# Designing a minibinder against a bacterial cytochrome c

The target was a cytochrome c from Pseudomonadota, possibly one domain of a larger protein.

Target sequence: MDIAEGKALYAENCASCHGAELEGQPDWRSPGPDGRLPAPPHDETGHTWHHPDSVLFDYTKLGGEALMAQRGMEFGSGMPGFGDSLTDQQIRNILGYIRSTWPEDVKQAQAERTKADNGAN

Starting 90-residue binder: SEKELEAARRLAEDMEENPQAVMYQVYKENGGKFSKKQRKLLKEFLSRFDEIMDYYLRKGDREKAMKELVKLILSKKYSLFRKLLRRMMR

Backbone model:
């Protein structure tokens, strides 16, 4: 895990939508008149930490549209897939950076989601 | 009804997975529009949804989170979900 590389990659690939301070877009819980939500935070105030590691990885690699299609939902997501431009390790480094910013209780809660997901496999 | 409870549980799980996708499905079921009043109502719903998830996931009790979210989804205040729920019951 290379957190410094993850931080740099986050700044280059994620921060324009999710915020340089992981704060998300203004009013991110408010759907627009076009039915779309703005990009959410990646800090503890959002819902990134609600997901197991596998889901976070799949969202980043495949993008929202492809992932939702695998789950039977048609949705033209604004979250692109990064699998064509970033390696799996680079994606893991981005996610490692994001997790490194969370309070300890949030990290532990997310780790429990990952542990439950691994047990379901 | 039992079918309605099952649809609401699935909707809560879909919301956990991708709230953006669900909001867009509600948008389509609403004729491809949201009024300003509807957007304020959905913002309130999303805040309440996240509060419930946050509270129970920090306690390690996802099942209780889902049960509370089903109650939230089926409350009369959020009737905007009725068309989507009926579609999901088919």

The target's site included a proline- and glycine-rich loop from Asp27 to Pro40, a patch around His47, Trp49 and His50, a stretch from Met68 to Gly76, and a helix bearing Asp105, Glu112 and Arg113. All structures and outcomes here were computed, with each effect inferred by comparing predicted interfaces, and nothing was measured. Each candidate was built from the current lead, initially the starting binder, and compared with it.

## Helix 3 and the neighboring loops

The first candidate changed lysine 33 to leucine and phenylalanine 34 to tyrosine. It was predicted to bind about as strongly as the current lead, which stayed in place. Lys33 had only grazed the target's Pro33, and leucine found no lasting partner. Tyr34 lay against the target's Pro31 and Gly35 just as phenylalanine had, so the added hydroxyl seemed to offer little.

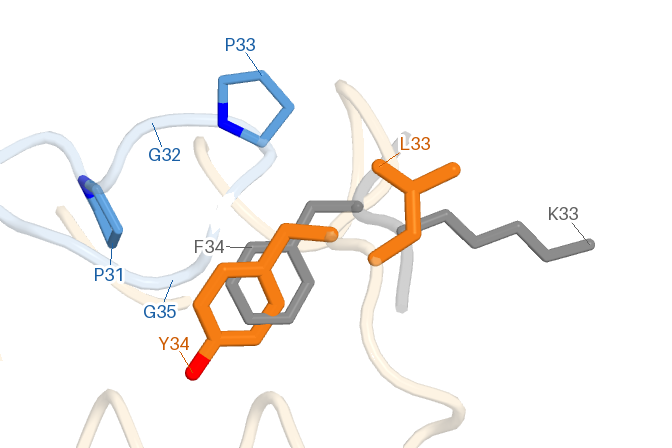
Phenylalanine 34 to tyrosine and lysine 33 to leucine, with old side chains gray, new ones orange, and target Pro31, Gly32, Pro33 and Gly35 blue. Throughout, dashed lines are the polar contacts of just the one model drawn; the text counts only contacts that most of the models share.

With aspartate 54 to serine and arginine 62 to lysine, the next candidate behaved as an equivalent binder in the prediction. Ser54 stayed against the target's Trp49 and added a hydrogen bond to its His50. Lys62 touched the target's Arg113 but still placed one positive charge beside another.

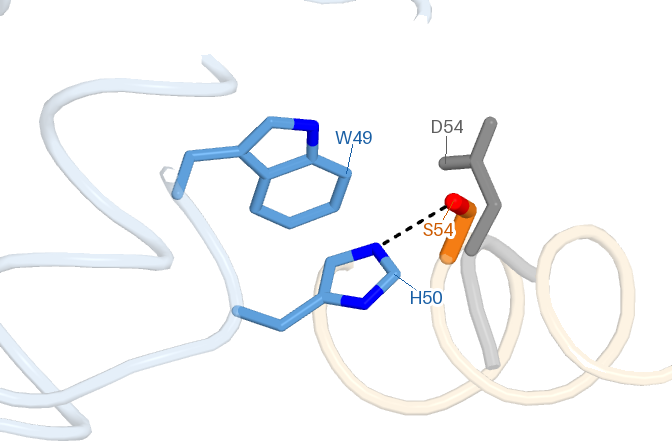
Aspartate 54 to serine, with target Trp49 and His50.

After glutamate 16 to alanine and serine 47 to aspartate, modelled engagement with the target remained steady. Alanine gave up a salt bridge to the target's Arg113, while Asp47 formed one with its Arg29. The binder's Lys43 also lost its bridge to target Asp27, so gains and losses may have roughly cancelled.

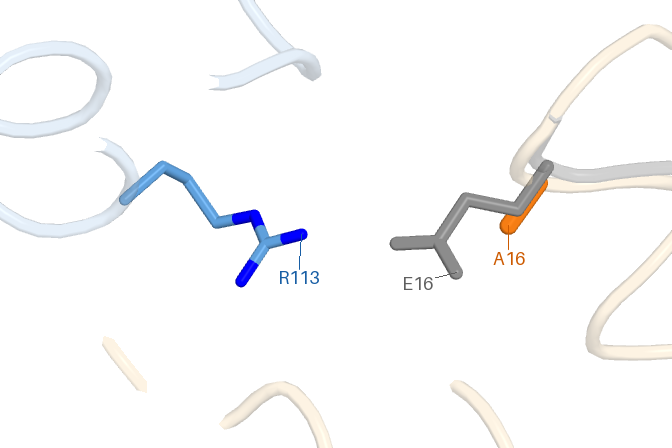
Glutamate 16 to alanine, with target Arg113.

The candidate carrying arginine 39 to leucine and aspartate 50 to glutamate was predicted to bind less strongly. Arg39 had stretched along the target's Pro31, Gly32 and Pro33, whereas leucine reached only Pro31. The longer Glu50 hydrogen-bonded to target His47 but lost aspartate's salt bridge to target Arg29. Either loss could have been responsible.

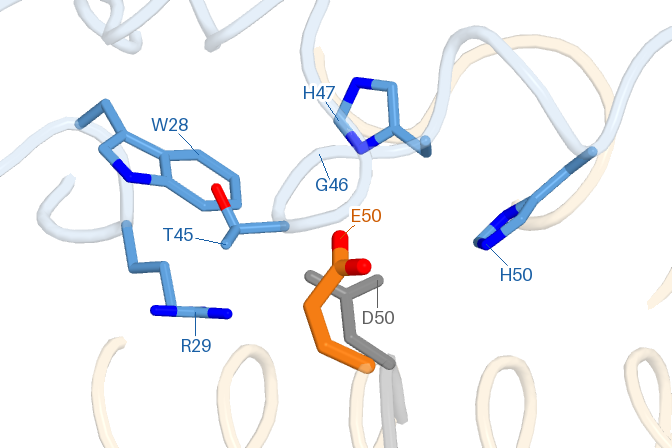
Aspartate 50 to glutamate, with target residues including Trp28, Arg29 and His47.

Lysine 28 to tyrosine with lysine 33 to leucine gave a predicted match for the current lead. The lysines had merely brushed the target's Glu74 and Pro33, and neither replacement settled onto the surface. Hydrophobic bulk at these edges apparently had little to cover.

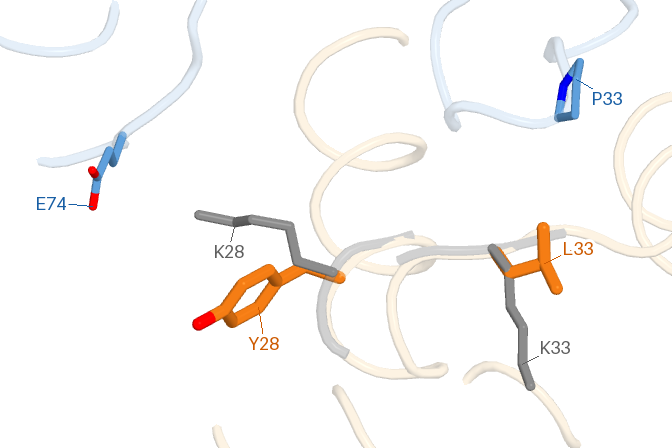
Lysine 33 to leucine and lysine 28 to tyrosine, with target Pro33 and Glu74.

With methionine 23 to histidine and leucine 46 to histidine, predicted engagement faded. Both histidines still touched the target's Leu37, but position 46 no longer reached its Pro31. Rigid, polar rings may have fitted around that leucine less well than the aliphatic originals.

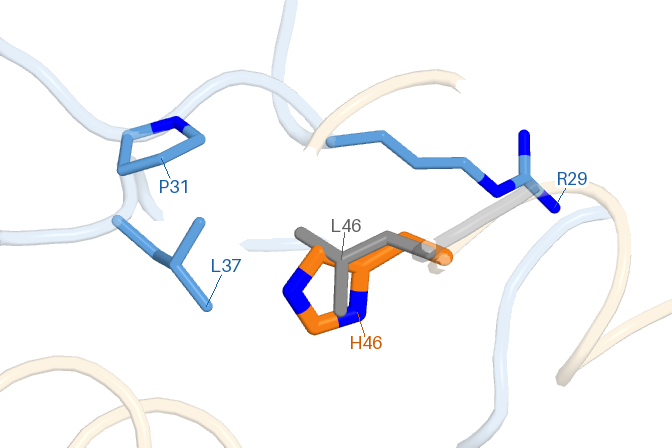
Leucine 46 to histidine, with target Arg29, Pro31 and Leu37.

The candidate with arginine 39 to asparagine and leucine 46 to asparagine was expected to bind about as strongly as the current lead. Both positions gave up packing, but Asn39 hydrogen-bonded to the target backbone at Pro31, and Asn46 did so at Arg29. Small amides suit exposed loop backbone, and these bonds may have offset the loss. The starting binder remained the current lead.

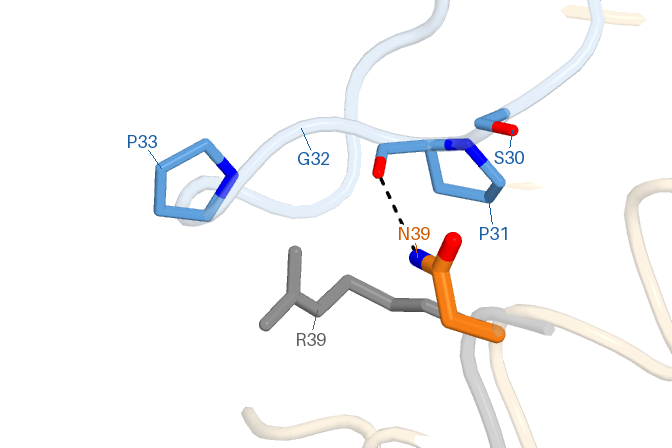
Arginine 39 to asparagine, with target Ser30, Pro31, Gly32 and Pro33.

## Around the target's Met68, Arg71 and Met73

Glutamate 17 to glutamine with phenylalanine 49 to tyrosine produced an improved binder in the model, and it became the current lead. Gln17 still rested on the target's Arg71, though it lost the salt bridge and the contact with target Met68. The binder's Asp14 took over that bridge, and its Lys28 paired with target Glu74. Tyr49 reached target His47, where phenylalanine had made no consistent contact. Neither mutation could be credited alone.

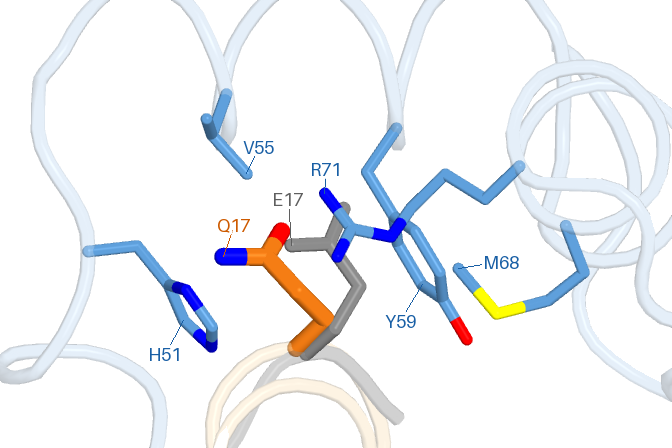
Glutamate 17 to glutamine, with target residues including Tyr59, Met68 and Arg71.

With aspartate 14 to arginine and glycine 60 to lysine, computed engagement intensified, and this pair was carried forward too. Arg14 lost the bridge to target Arg71 but kept contact with target Met73, which the binder's Gln17 now joined. Lys60 reached target Glu112, where glycine had offered no side chain. No salt bridge appeared there, though a positive residue plausibly suited that acidic neighbor.

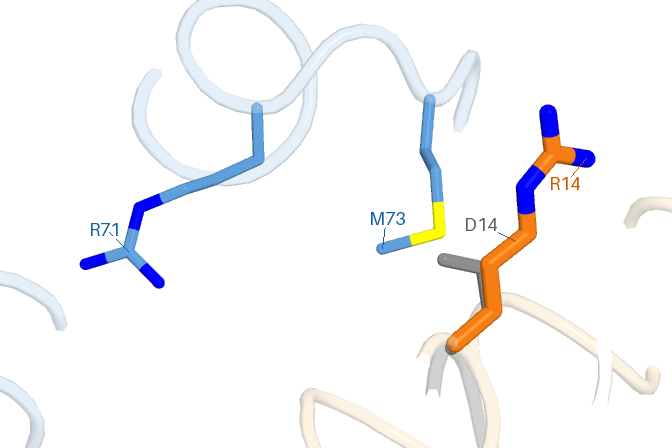
Aspartate 14 to arginine, with target Arg71 and Met73.

The candidate with alanine 21 to valine and tyrosine 27 to leucine was predicted to bind far less strongly. Val21 kept alanine's contacts with the target's Met68 and Phe75 and added Met73, but the binder's Arg14, Gln17 and Gln25 all lost that methionine. This suggested that the branched side chain crowded a tight spot. Leu27 also retained target Asp34 while losing Gly35.

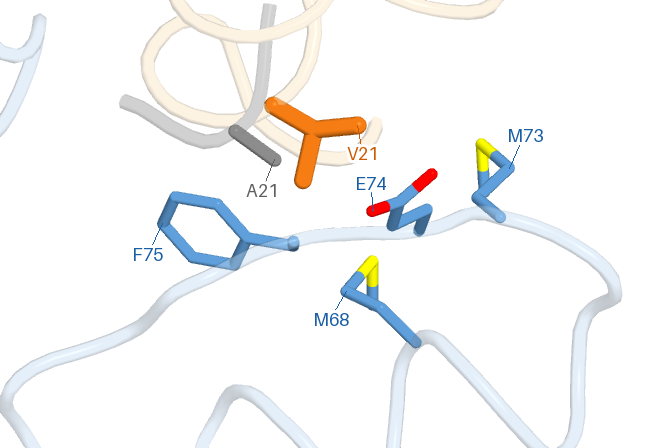
Alanine 21 to valine, with target Met68, Met73, Glu74 and Phe75.

Glutamate 16 to tyrosine with leucine 46 to glutamate yielded a compromised binder in the prediction. Tyr16 exchanged the salt bridge for hydrogen bonds to the target's Arg113 and His50 backbone. Glu46 touched target Arg29 without forming a salt bridge and brought a charge against target Leu37, possibly an unfavorable setting for a carboxylate.

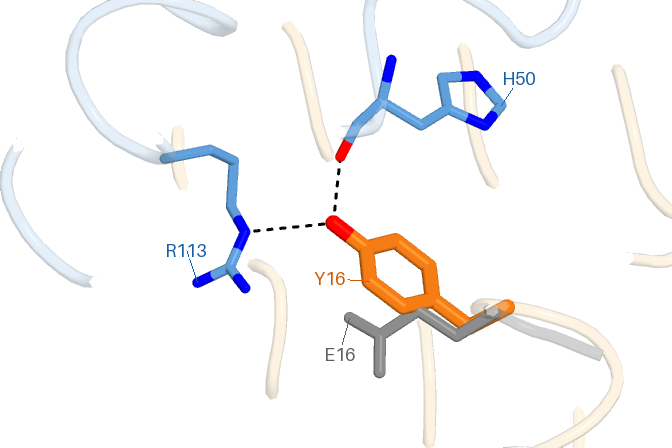
Glutamate 16 to tyrosine, with target His50 and Arg113.

With asparagine 18 to aspartate and arginine 62 to proline, predicted engagement held steady, leaving the current lead unchanged. Asp18, similar in shape to asparagine, preserved the hydrogen bond to target Tyr59 and the contact with target Met68. Proline removed the positive charge beside target Arg113, with no evident net benefit.

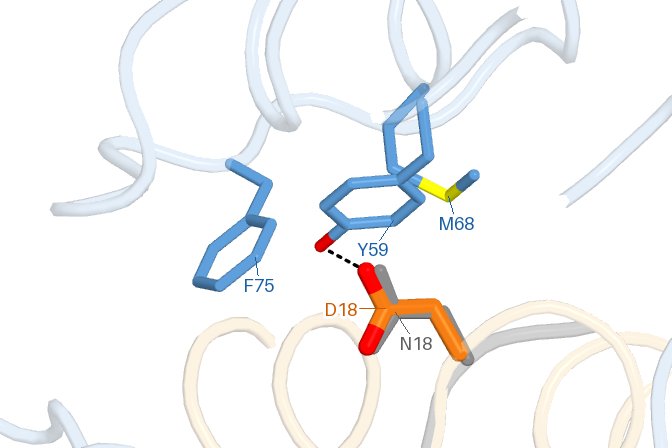
Asparagine 18 to aspartate, with target Tyr59, Met68 and Phe75.

## Helix 2 and its surroundings

The candidate with glutamine 20 to valine and tyrosine 27 to valine was expected to bind much less strongly. Gln20 had fitted among the target's Leu37, Pro40 and Phe75 while hydrogen-bonding to the backbone of its Pro38. Valine lost both Pro40 and that bond. Since Val27 kept tyrosine's partners, target Asp34 and Gly35, position 20 was the likelier cause.

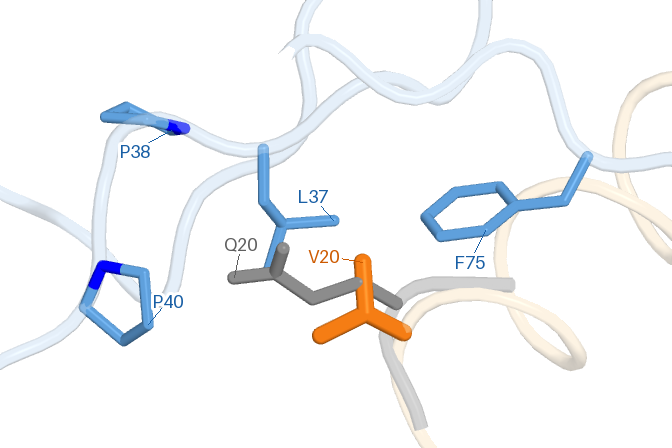
Glutamine 20 to valine, with target Leu37, Pro38, Pro40 and Phe75.

Tyrosine 27 to glycine with arginine 62 to lysine behaved as the current lead's equal in the model and was not adopted. Gly27 hardly reached target Asp34, but the binder's Phe34 gained a backbone hydrogen bond with target Pro33. Lys62 again sat beside target Arg113. The ring at 27 thus appeared dispensable, which cast more suspicion on the earlier valines at 20 and 21, although branched residues at 27 might have carried their own cost.

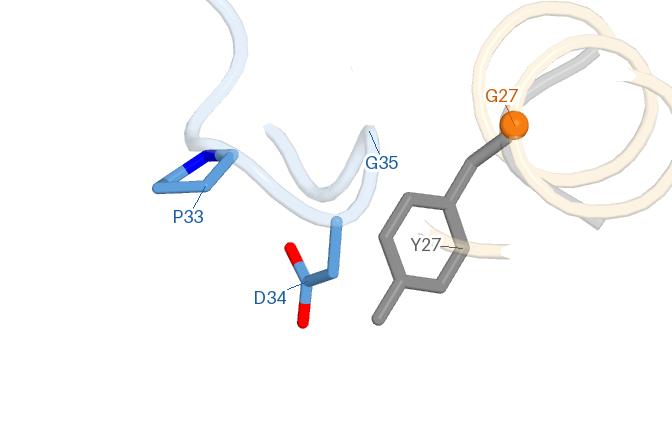
Tyrosine 27 to glycine, with target Pro33, Asp34 and Gly35.

After glutamate 16 to isoleucine and tyrosine 49 to phenylalanine, modelled engagement faded. Ile16 lost the salt bridge to target Arg113 and only skimmed target His51. Phe49 still touched target His47, though the binder's Asp50 no longer packed there. The missing bridge may have mattered, since alanine had been tolerated at 16 alongside a new bridge elsewhere.

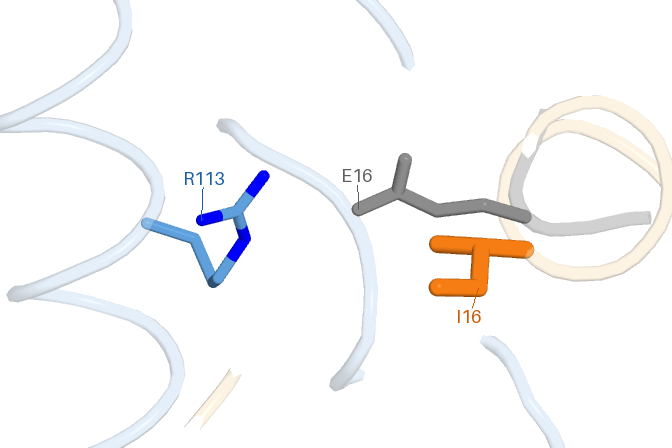
Glutamate 16 to isoleucine, with target Arg113.

The candidate with glutamate 4 to threonine and leucine 42 to alanine was predicted to bind more strongly, and it became the current lead. Position 4 stayed clear of the target, while Ala42 still met target Pro31. The binder's Tyr24 regained target Gly35 and Arg36, and its Phe34 reached target Pro33, although its Tyr49 left target His47. A smaller residue at 42 may have let the loop settle closer, but it was not tested alone.

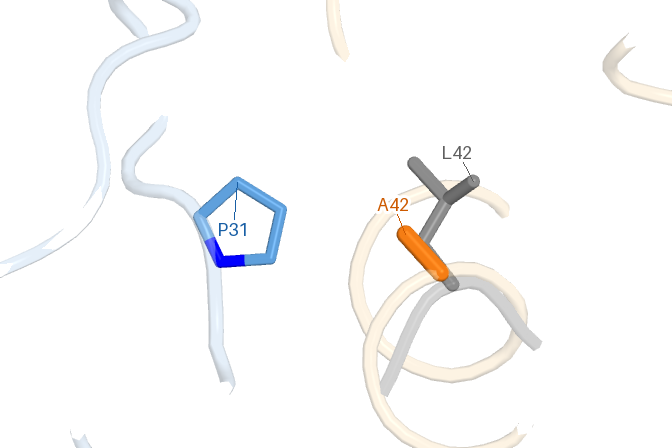
Leucine 42 to alanine, with target Pro31.

Asparagine 18 to aspartate with tyrosine 24 to leucine gave a weaker predicted binder. Asp18 again held its bond to target Tyr59. Tyr24 had spanned the target's Gly35, Arg36, Glu74, Phe75 and Gly76, but leucine missed Glu74 and Gly76, and the binder's Gln20 and Ala21 lost target Phe75. As Asp18 had been tolerated before, losing the broad ring was the more plausible explanation.

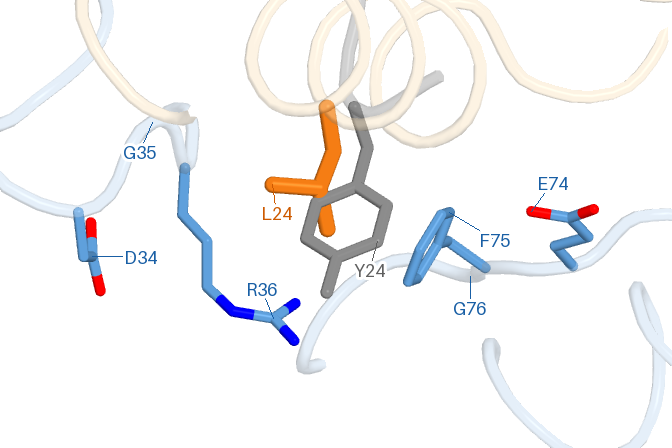
Tyrosine 24 to leucine, with target residues including Gly35, Arg36, Glu74, Phe75 and Gly76.

With proline 19 to serine and arginine 62 to isoleucine, computed engagement stayed level, and the current lead was kept. Ser19 largely withdrew from target His47, while the binder's Asp54 gained a hydrogen bond to target His50. Ile62 scarcely touched target Arg113, and removing the like charge again brought no clear gain.

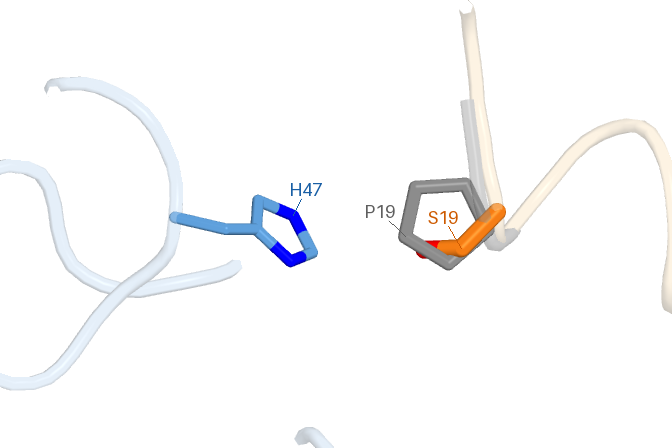
Proline 19 to serine, with target His47.

The candidate with glutamate 16 to methionine and methionine 23 to proline was predicted to bind far less strongly. Met16 gave up the bridge to target Arg113. Pro23 kept target Leu37 and added Pro31, so the contacts hardly explained so large a drop. Proline lacks the backbone hydrogen a helix needs and may have strained helix 2.

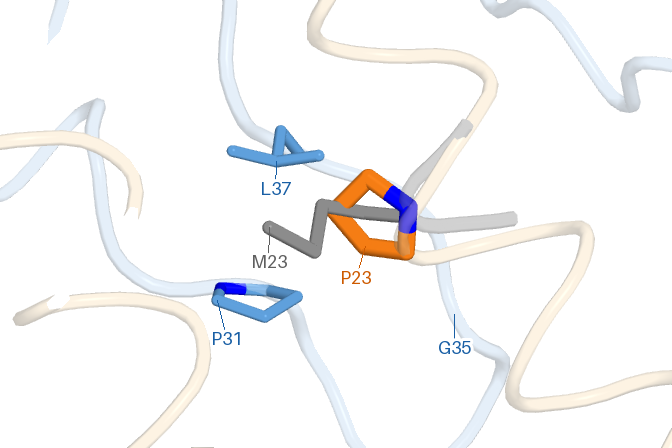
Methionine 23 to proline, with target Pro31, Gly35 and Leu37.

## What this target wants from a binder

The best design carried glutamate 4 to threonine, aspartate 14 to arginine, glutamate 17 to glutamine, leucine 42 to alanine, phenylalanine 49 to tyrosine and glycine 60 to lysine. It was predicted to bind far better than the starting binder, with a confidently modelled interface.

Final sequence: SEKTLEAARRLAERMEQNPQAVMYQVYKENGGKFSKKQRKLAKEFLSRYDEIMDYYLRKKDREKAMKELVKLILSKKYSLFRKLLRRMMR

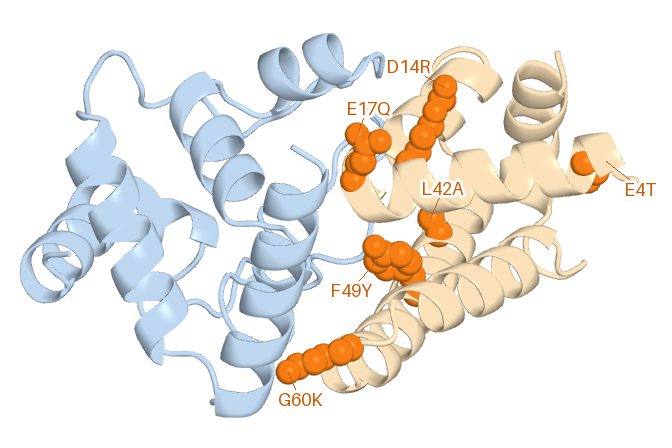
The whole final complex, with the target pale blue, the binder pale orange, and side chains that differ from the start as orange spheres.

Because mutations came in pairs, preferences at single positions remained inferences. The predictions favored a helix 2 with glutamine at 20 to reach the target's Pro38 backbone, a small alanine at 21 against its Met68 and Phe75, methionine at 23 on its Leu37, and a broad tyrosine at 24 spanning both loops. They also favored the binder's Arg14 and Gln17 beside target Met73, and a hydrogen-bonding side chain at 18 for target Tyr59.

Along helix 3, the predictions favored a small residue at 42 facing target Pro31, and accepted either the original side chains or backbone-binding asparagines at 39 and 46. The binder's Met53 and Leu57, never varied, covered the target's Trp49 and His50 patch. Around the rim, the favored design paired the binder's Glu16, Lys28, Lys43, Asp50 and Arg58 with the target's Arg113, Glu74, Asp27, Arg29 and Asp105, respectively, and placed its Lys60 beside target Glu112.

Binder positions 33 and 62 appeared tolerant. The predictions argued against valine at 20 or 21, leucine or valine at 27 in those pairings, proline or histidine at 23, leucine at 24, histidine or glutamate at 46, and large uncharged replacements for Glu16.